# Redesigning a minibinder for a Kineosporiaceae protein

Our target is a putative restriction endonuclease domain-containing protein from Kineosporiaceae.

Target sequence: MRQQVRIADLPEDSTWPKHEIIDGTLIVTPYAGLPHQAAVGRLHLALAGAAPDGVVVYPGANVRRVADGGESLLIPDVVVARADTTDPTYLAPEDVLVAVEVVSPGSRTMDLVTKRATYAAWGIPAYLVLDLAAPAGEGLTWHGDTSAVAWAVAAVQG

Starting minibinder: GYEIIIKLPDGSAFVMFFDAGSGLEFTEEEAKAIIIVNAKVILENYELPEEDRKQLEDMVKELESQ

Predicted structure:
């Protein structure tokens, strides 16, 4: 019988390390180093400074999803969310506009593959990653085509 | 889905994913606004290579012209 991790199973005093749950599977992330913490702080300030009325930018808010397959809890480094939430402790995925992660080399697959797929499955419209040690490569890259722009244009016009 | 990758001079990179296809409710104006706000935050707070800055600025202008 498969055992699923629930929020109630997490340590009561779990300030460090970060404990996350994806569909009942526990993920434990070590305490971040100073470059990661500085990058999170800078990005949080930039996003908060740009936030319009009706939007709140949280540093590390809990995003909880309950589904037939179990509980999930993710704690993005920064969360851009609608201000009209009703739960004082947890954001629901439908309240989240942007999930933000700052990524170090040791977490790249989790953040670029697994969490990308998870946030997309939750219907969160944007996932912003700041990769602190990105592999060498091209500057600005647009995958798929210009369709993110074309998609937004088509939606406005339709 | 779509992704935009923006390399920064210090060796870091922004990656923006727009993969929402699960049927959750948000308006297309909300999606457009999210793209514009994120792009402007990057433009206003981070150094970009000149060609990447121009390309991102052009994207923002296109979205705002609609």
């Amino acid at each position: 019988m498969r055992q699923q991790v629930r929020i109630a199973d997490l340590p009561e005093d779990s300030t460090w390390p970060k404990h996350e749950i994806i569909d009942g599977t526990l993920i434990v992330t070590p305490y971040a180093g100073l470059p990661h913490q500085a990058a999170v702080g800078r990005l949080h300030l930039a996003l908060a400074g740009a936030a319009p009325d009706g939007v709140v930018v949280y540093p590390g808010a809990n995003v909880r999803r309950v589904a037939d397959g179990g509980e999930s809890l993710l704690i993005p480094d920064v969360v851009v969310a609608r201000a009209d939430t009703t739960d004082p402790t947890y954001l629901a995925p439908e309240d989240v506009l942007v999930a933000v992660e700052v990524v170090s080399p040791g977490s790249r697959t989790m953040d670029l593959v697994t969490k990308r797929a998870t946030y997309a499955a939750w219907g969160i419209p944007a996932y912003l990653v700041l990769d602190l040690a990105a592999p060498a490569g091209e500057g600005l890259t647009w995958h798929g085509d210009t369709s993110a722009v074309a998609w937004a244009v088509a939606a406005v016009q339709g | 889905g779509y992704e935009i990758i923006i390399k920064l001079p210090d060796g870091s990179a922004f990656v923006m994913f727009f993969d929402a296809g699960s049927g959750l409710e948000f308006t297309e104006e909300e999606a457009k606004a999210i793209i514009i706000v994120n792009a402007k935050v990057i433009l206003e707070n981070y150094e970009l290579p000149e060609e990447d800055r121009k390309q991102l600025e052009d994207m923002v202008k296109e979205l705002e012209s609609q």

All structures and binding effects here are model predictions, and experiments might show something different.

## 1. F17→R, F18→H, E30→K

We begin on the binder's second strand, where F17 lies against target L112, R116, Y127 and V129, and F18 against target A126. On the first helix, E30 forms a salt bridge with target R82.

According to the prediction, these mutations make the binder far worse at holding the target. No reliable pose emerges, though a charge at 17 may suit that largely nonpolar patch poorly. The starting design remains our template, the best design so far.

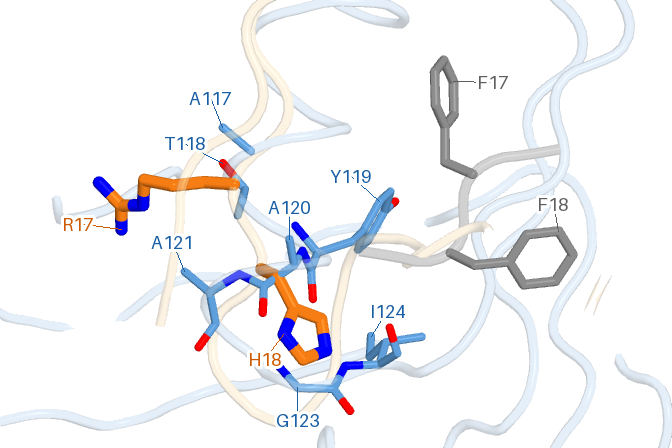
F17→R and F18→H laid onto the template's pose near target Y119, A120 and I124, with old side chains gray, new ones orange and target residues blue. Only one of the repeated predictions is pictured each time, with dashes for its possible hydrogen bonds; the description keeps to bonds found in a majority of the models.

## 2. A13→N, F17→Y

Binder A13 pairs its backbone with target D131, as F17 does with target Y127.

This variant gives a large predicted affinity loss, and its placement is uncertain. Position 17 stays aromatic, so the trouble could be the added hydroxyl, the larger polar residue at 13, or both.

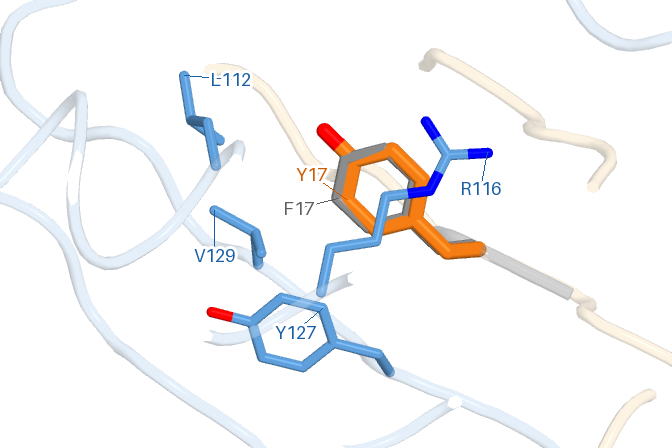
F17→Y beside target L112, R116, Y127 and V129.

## 3. F14→I, V15→I, F18→E

Along the same strand, F14 rests on target L43, L128 and L130, V15 pairs with target V129, and F18 covers target A126.

Our model estimates that these mutations greatly diminish binding. It offers no trustworthy contacts, but removing two rings and adding a charge plausibly spoils the strand's hydrophobic face.

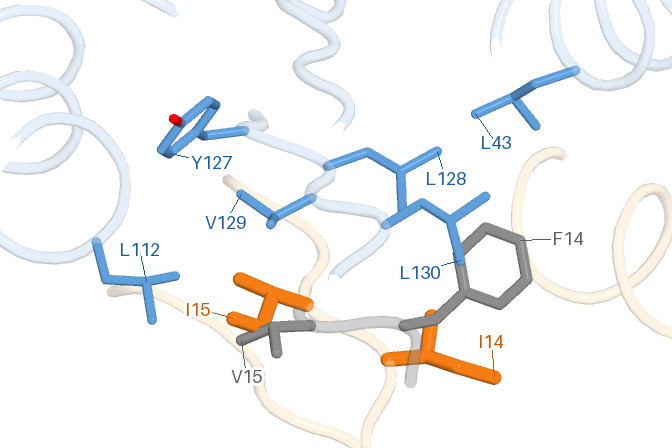
F14→I and V15→I laid onto the template's pose near target L43, L128, V129 and L130.

## 4. K7→F, F17→N, A20→P

On the first strand, K7 hydrogen-bonds to the backbone of target P135 and follows that loop through G139. F17 occupies the patch around target Y127, while A20 has no lasting contact.

The bottom line is much poorer predicted binding, with no settled pose. Losing the lysine's hydrogen bond or the ring at 17 could contribute, as could proline's rigidity.

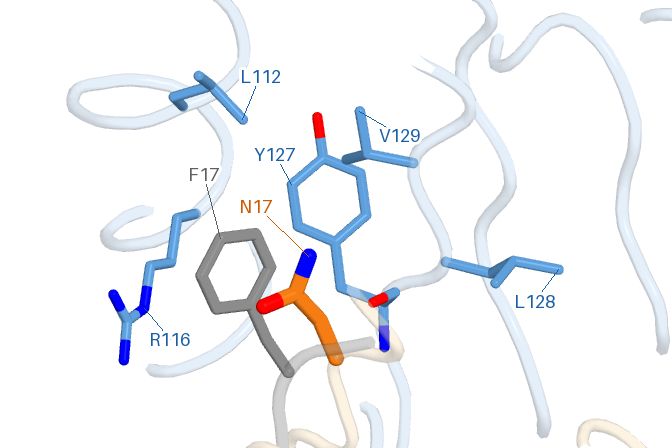
F17→N laid onto the template's pose near target L112, R116, Y127 and V129.

## 5. K7→R, A13→D

Now take two neighbours across the binder's strands: K7, along the target's P135 loop, and A13, paired with target D131.

Against the template, this variant is predicted to be a poorer binder. Its pose is unresolved, but since arginine preserves the charge at 7, repulsion between binder D13 and target D131 is a reasonable suspect.

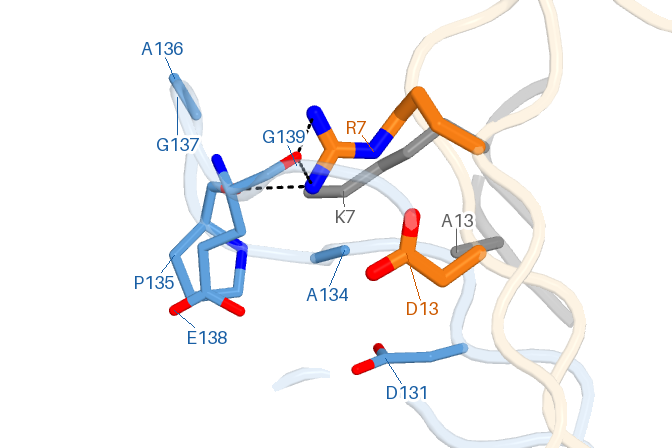
K7→R and A13→D beside target D131 and the loop from A134 to G139.

## 6. K7→Y, F17→N, Q66→E

Again we change K7 at the target's P135 loop and F17 at target Y127, along with the terminal Q66, which has no regular partner.

In terms of predicted binding, this is a step backward. We have no dependable structure, but a small polar asparagine probably cannot replace the ring's packing.

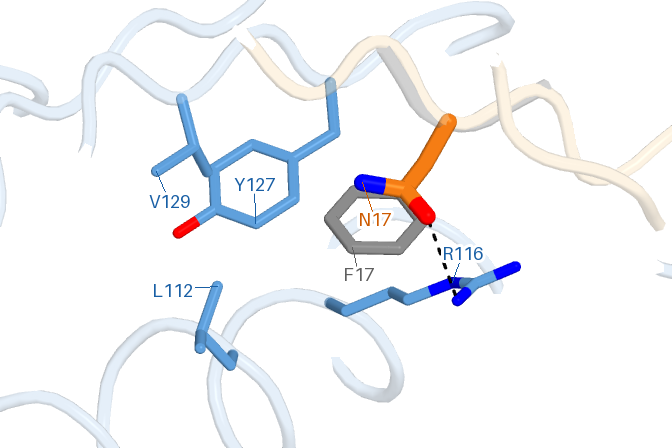
F17→N beside target L112, R116, Y127 and V129.

## 7. E3→R, F18→L, E30→V

Binder E3 and E30 form salt bridges with target R116 and R82, respectively. E3 also pairs with target H143, and F18 touches target A126.

The prediction leaves the binder about as good at holding the target, so the template stays. Both salt bridges disappear, yet R3 keeps the backbone pairing and L18 still reaches target A126. Those bridges seem dispensable, although new contacts, such as binder I34 on target A126, may compensate.

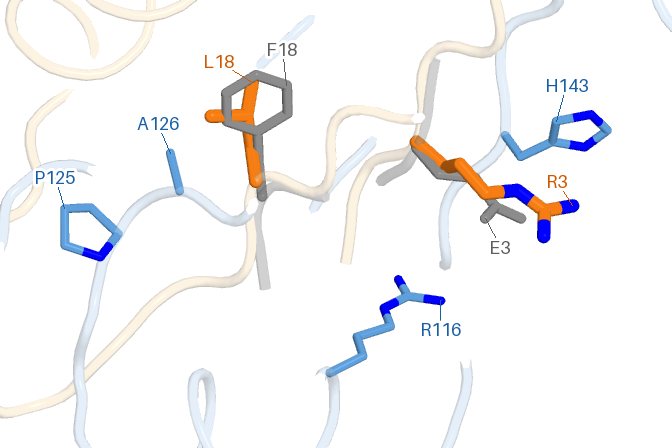
E3→R and F18→L with target R116, P125, A126 and H143.

## 8. D19→Q, Y46→R

Turn to the binder's loops. D19 makes a salt bridge with target R116, and Y46 leans on target R42 and L43.

Here predicted affinity drops sharply, and no convincing pose remains. Both mutations make the binder more positive near target arginines, which may add repulsion to the loss of aromatic packing.

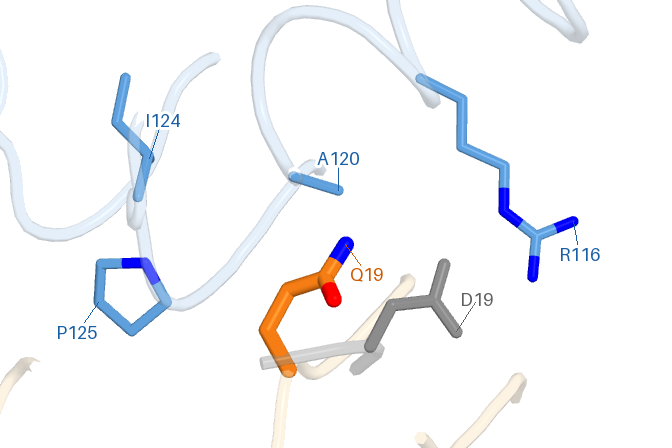
D19→Q near target R116, A120, I124 and P125.

## 9. F14→Y, N45→Y

Binder F14 sits among target L43, L128 and L130. Binder N45 hydrogen-bonds through its backbone to target R42 and touches target A46.

The model estimates greatly weakened binding and cannot place the binder reliably. Burying a hydroxyl among leucines may be costly, but so may extra bulk at 45.

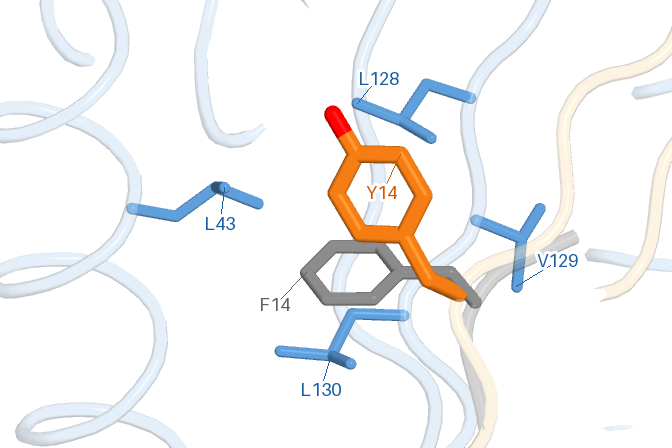
F14→Y among target L43, L128, V129 and L130.

## 10. F17→W, N38→L

F17, remember, covers target L112, R116, Y127 and V129. On the first helix, N38 only grazes target L47, V98 and L128.

The upshot is greatly improved predicted binding, and this becomes our template. W17 keeps the same partners, L38 settles onto target V98, and binder Y2 and I35 gain contact with target V149. A broader ring and a nonpolar replacement for the amide probably fit these surfaces better, though we cannot divide the credit.

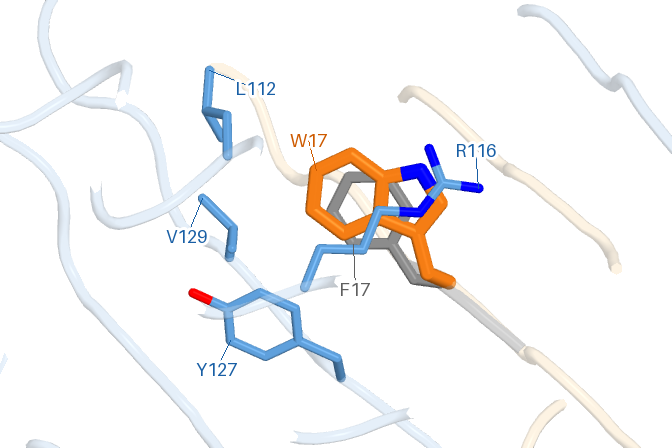
F17→W beside target L112, R116, Y127 and V129.

## 11. E3→R, W17→N, F18→V

In this template, E3 engages target R116 and H143, W17 covers the patch around target Y127, and F18 meets target A126.

By comparison, the variant is predicted to be a far poorer binder, without a clear pose. E3→R is tolerated in variant 7, so suspicion falls mainly on the two lost rings.

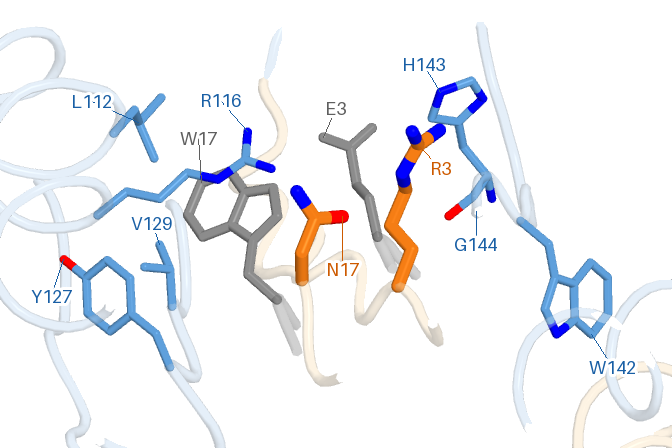
W17→N and E3→R laid onto the template's pose near target R116, Y127 and H143.

## 12. M16→I, V41→Y

Binder M16 contacts target L128, while V41, on the first helix, fits against target A46 and L47.

For modelled binding, this is a long step backward. I16 still touches target L128, but Y41 meets target R42 instead, the binder shifts, and its E3 loses the backbone bond to target H143. Tyrosine may be too large here, though branching at 16 could also matter.

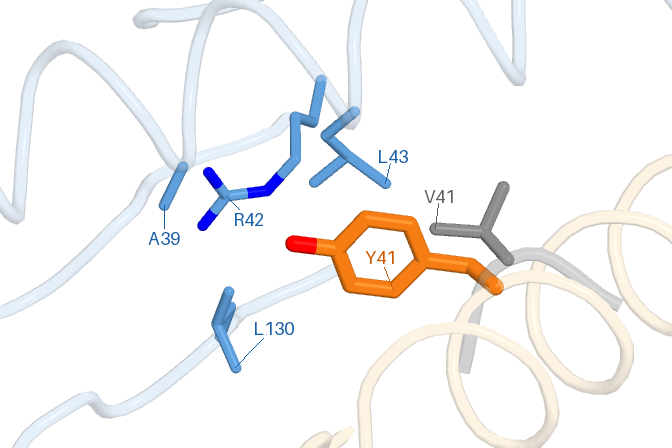
V41→Y near target A39, R42, L43 and L130, with the old binder laid onto the new pose.

## 13. A20→D, V37→Y, D58→E

Neither A20 nor V37 consistently touches the target. D58, on the binder's second helix, rests on target V156.

According to the prediction, this variant holds the target better, and it becomes the template. Y37 hydrogen-bonds to the backbone of target L47 and nestles against target L47, A50, A51, P52 and V80. That added surface likely outweighs two apparent costs: D20 sits near the similarly charged target D145, and E58 only brushes target V156.

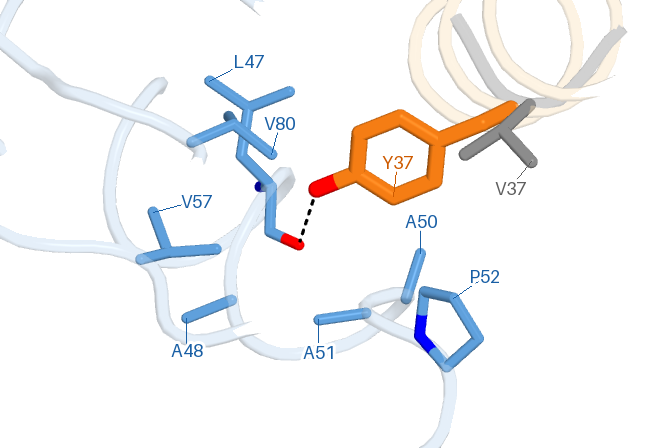
V37→Y with target L47, A50, A51, P52 and V80.

## 14. V15→I, D20→E, Q55→E

Binder V15 pairs with target V129, D20 lies near target D145, and Q55 skims target L140, W142 and V156.

Predicted affinity comes out roughly level, so we keep the template. I15 adds packing against target V129, the like-charge contact disappears, and binder D19 regains a salt bridge to target R116. These favorable-looking contacts do not explain the flat result.

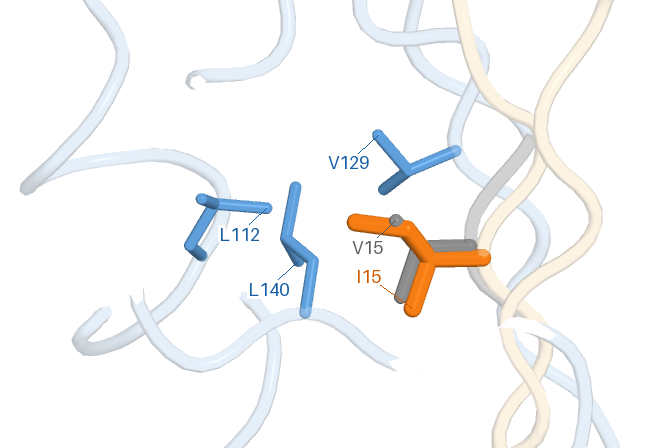
V15→I beside target L112, V129 and L140.

## 15. M16→A, V41→Q

We return to M16, on target L128, and V41, on target A46 and L47.

Our model estimates much weaker binding and finds no firm placement. Alanine probably leaves a gap, while glutamine brings a longer, polar group to a nonpolar spot. Either could be responsible.

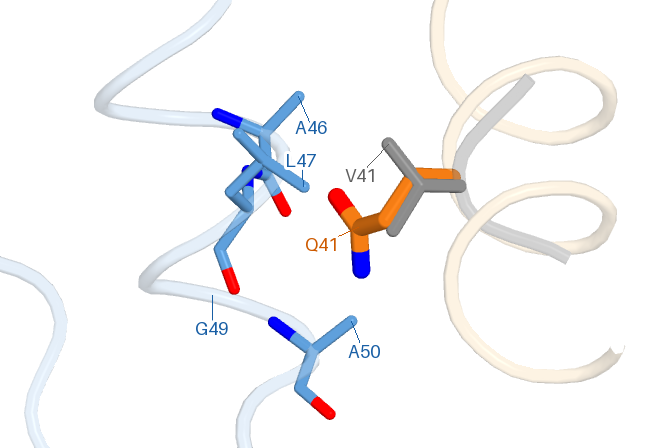
V41→Q laid onto the template's pose near target A46, L47, G49 and A50.

## 16. E28→V, Y46→S

Binder E28 touches target A148, and Y46 lies over target R42 and L43.

The bottom line is far poorer predicted binding. The binder adopts a different pose, where neither new residue holds a contact. Together with variant 8, this suggests that Y46 is an anchor, although neither variant changes it alone.

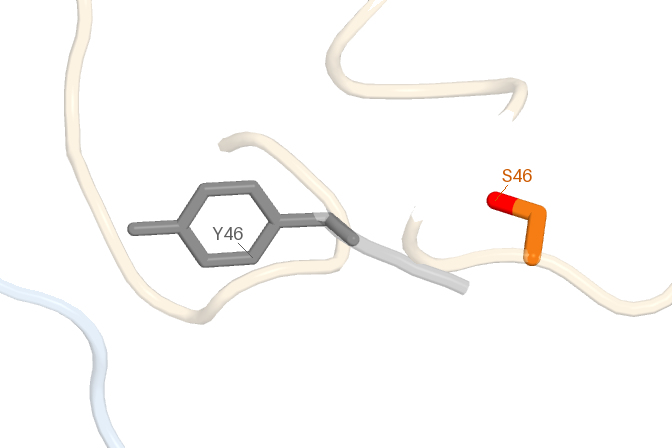
Y46→S, with the old binder laid onto the new pose and no target residue close enough to draw.

## 17. I4→L, K7→R, E25→N

On the first strand, I4 contacts target W142 and K7 pairs with target G139. In a binder loop, E25 just reaches target R82 and G123.

Against the template, this is predicted to be a better binder, and we carry it forward. L4 touches both target L140 and W142, and N25 meets target E94. R7 keeps its pairing and adds hydrogen bonds to the backbone of target P135 and E138. Arginine's several donors plausibly suit that loop, pointing to A13→D as the problem in variant 5, but all three mutations may contribute here.

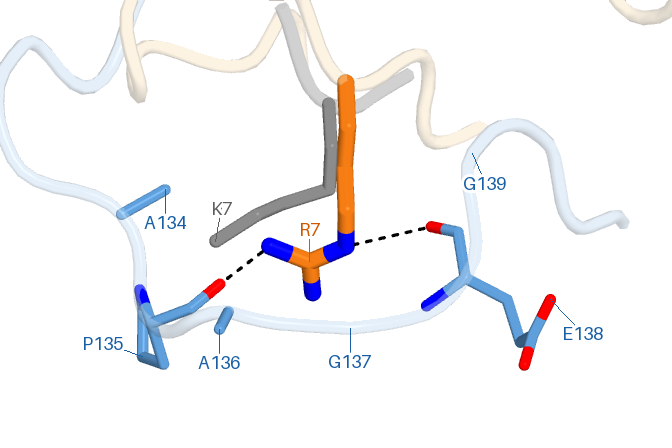
K7→R along the target loop from A134 to G139.

## What this target wants

Variant 17 is best overall, with far better predicted binding than the start. It carries I4→L, K7→R, F17→W, A20→D, E25→N, V37→Y, N38→L and D58→E.

Final sequence: GYELIIRLPDGSAFVMWFDDGSGLNFTEEEAKAIIIYLAKVILENYELPEEDRKQLEEMVKELESQ

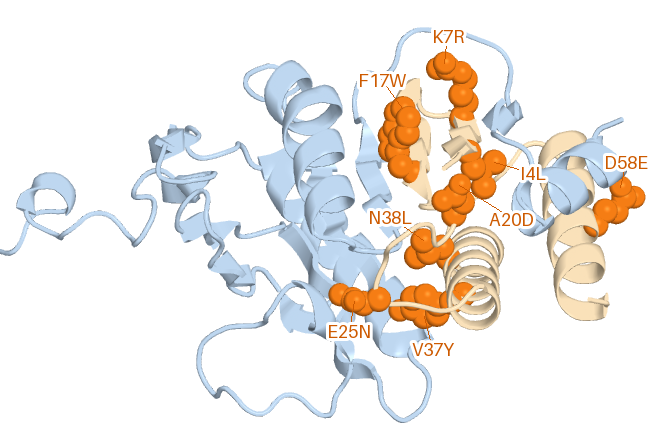
The final complex, with the target pale blue, the binder pale orange and side chains that differ from the start as orange spheres.

So what do the predictions favor? The foundation is backbone pairing: binder positions 3, 5 and 7 with target H143, T141 and G139, and binder 13, 15 and 17 with target D131, V129 and Y127.

Around it, they favor hydrophobic packing: phenylalanine at binder 14, methionine at 16, tryptophan at 17, phenylalanine or leucine at 18, leucines at 4 and 38, and a compact valine at 41. Binder Y46 covers target R42 and L43, while binder Y37 and R7 combine packing with hydrogen bonds to the target's backbone. The salt bridges from binder 3 and 30 appear less important.

Because the mutations come in groups, the warnings are inferences too. The predictions argue against charged or small polar residues at binder 17 and 18, aspartate or asparagine at 13, added hydroxyls at 14 or 17, bulk at 41, and removing the ring at 14 or 46.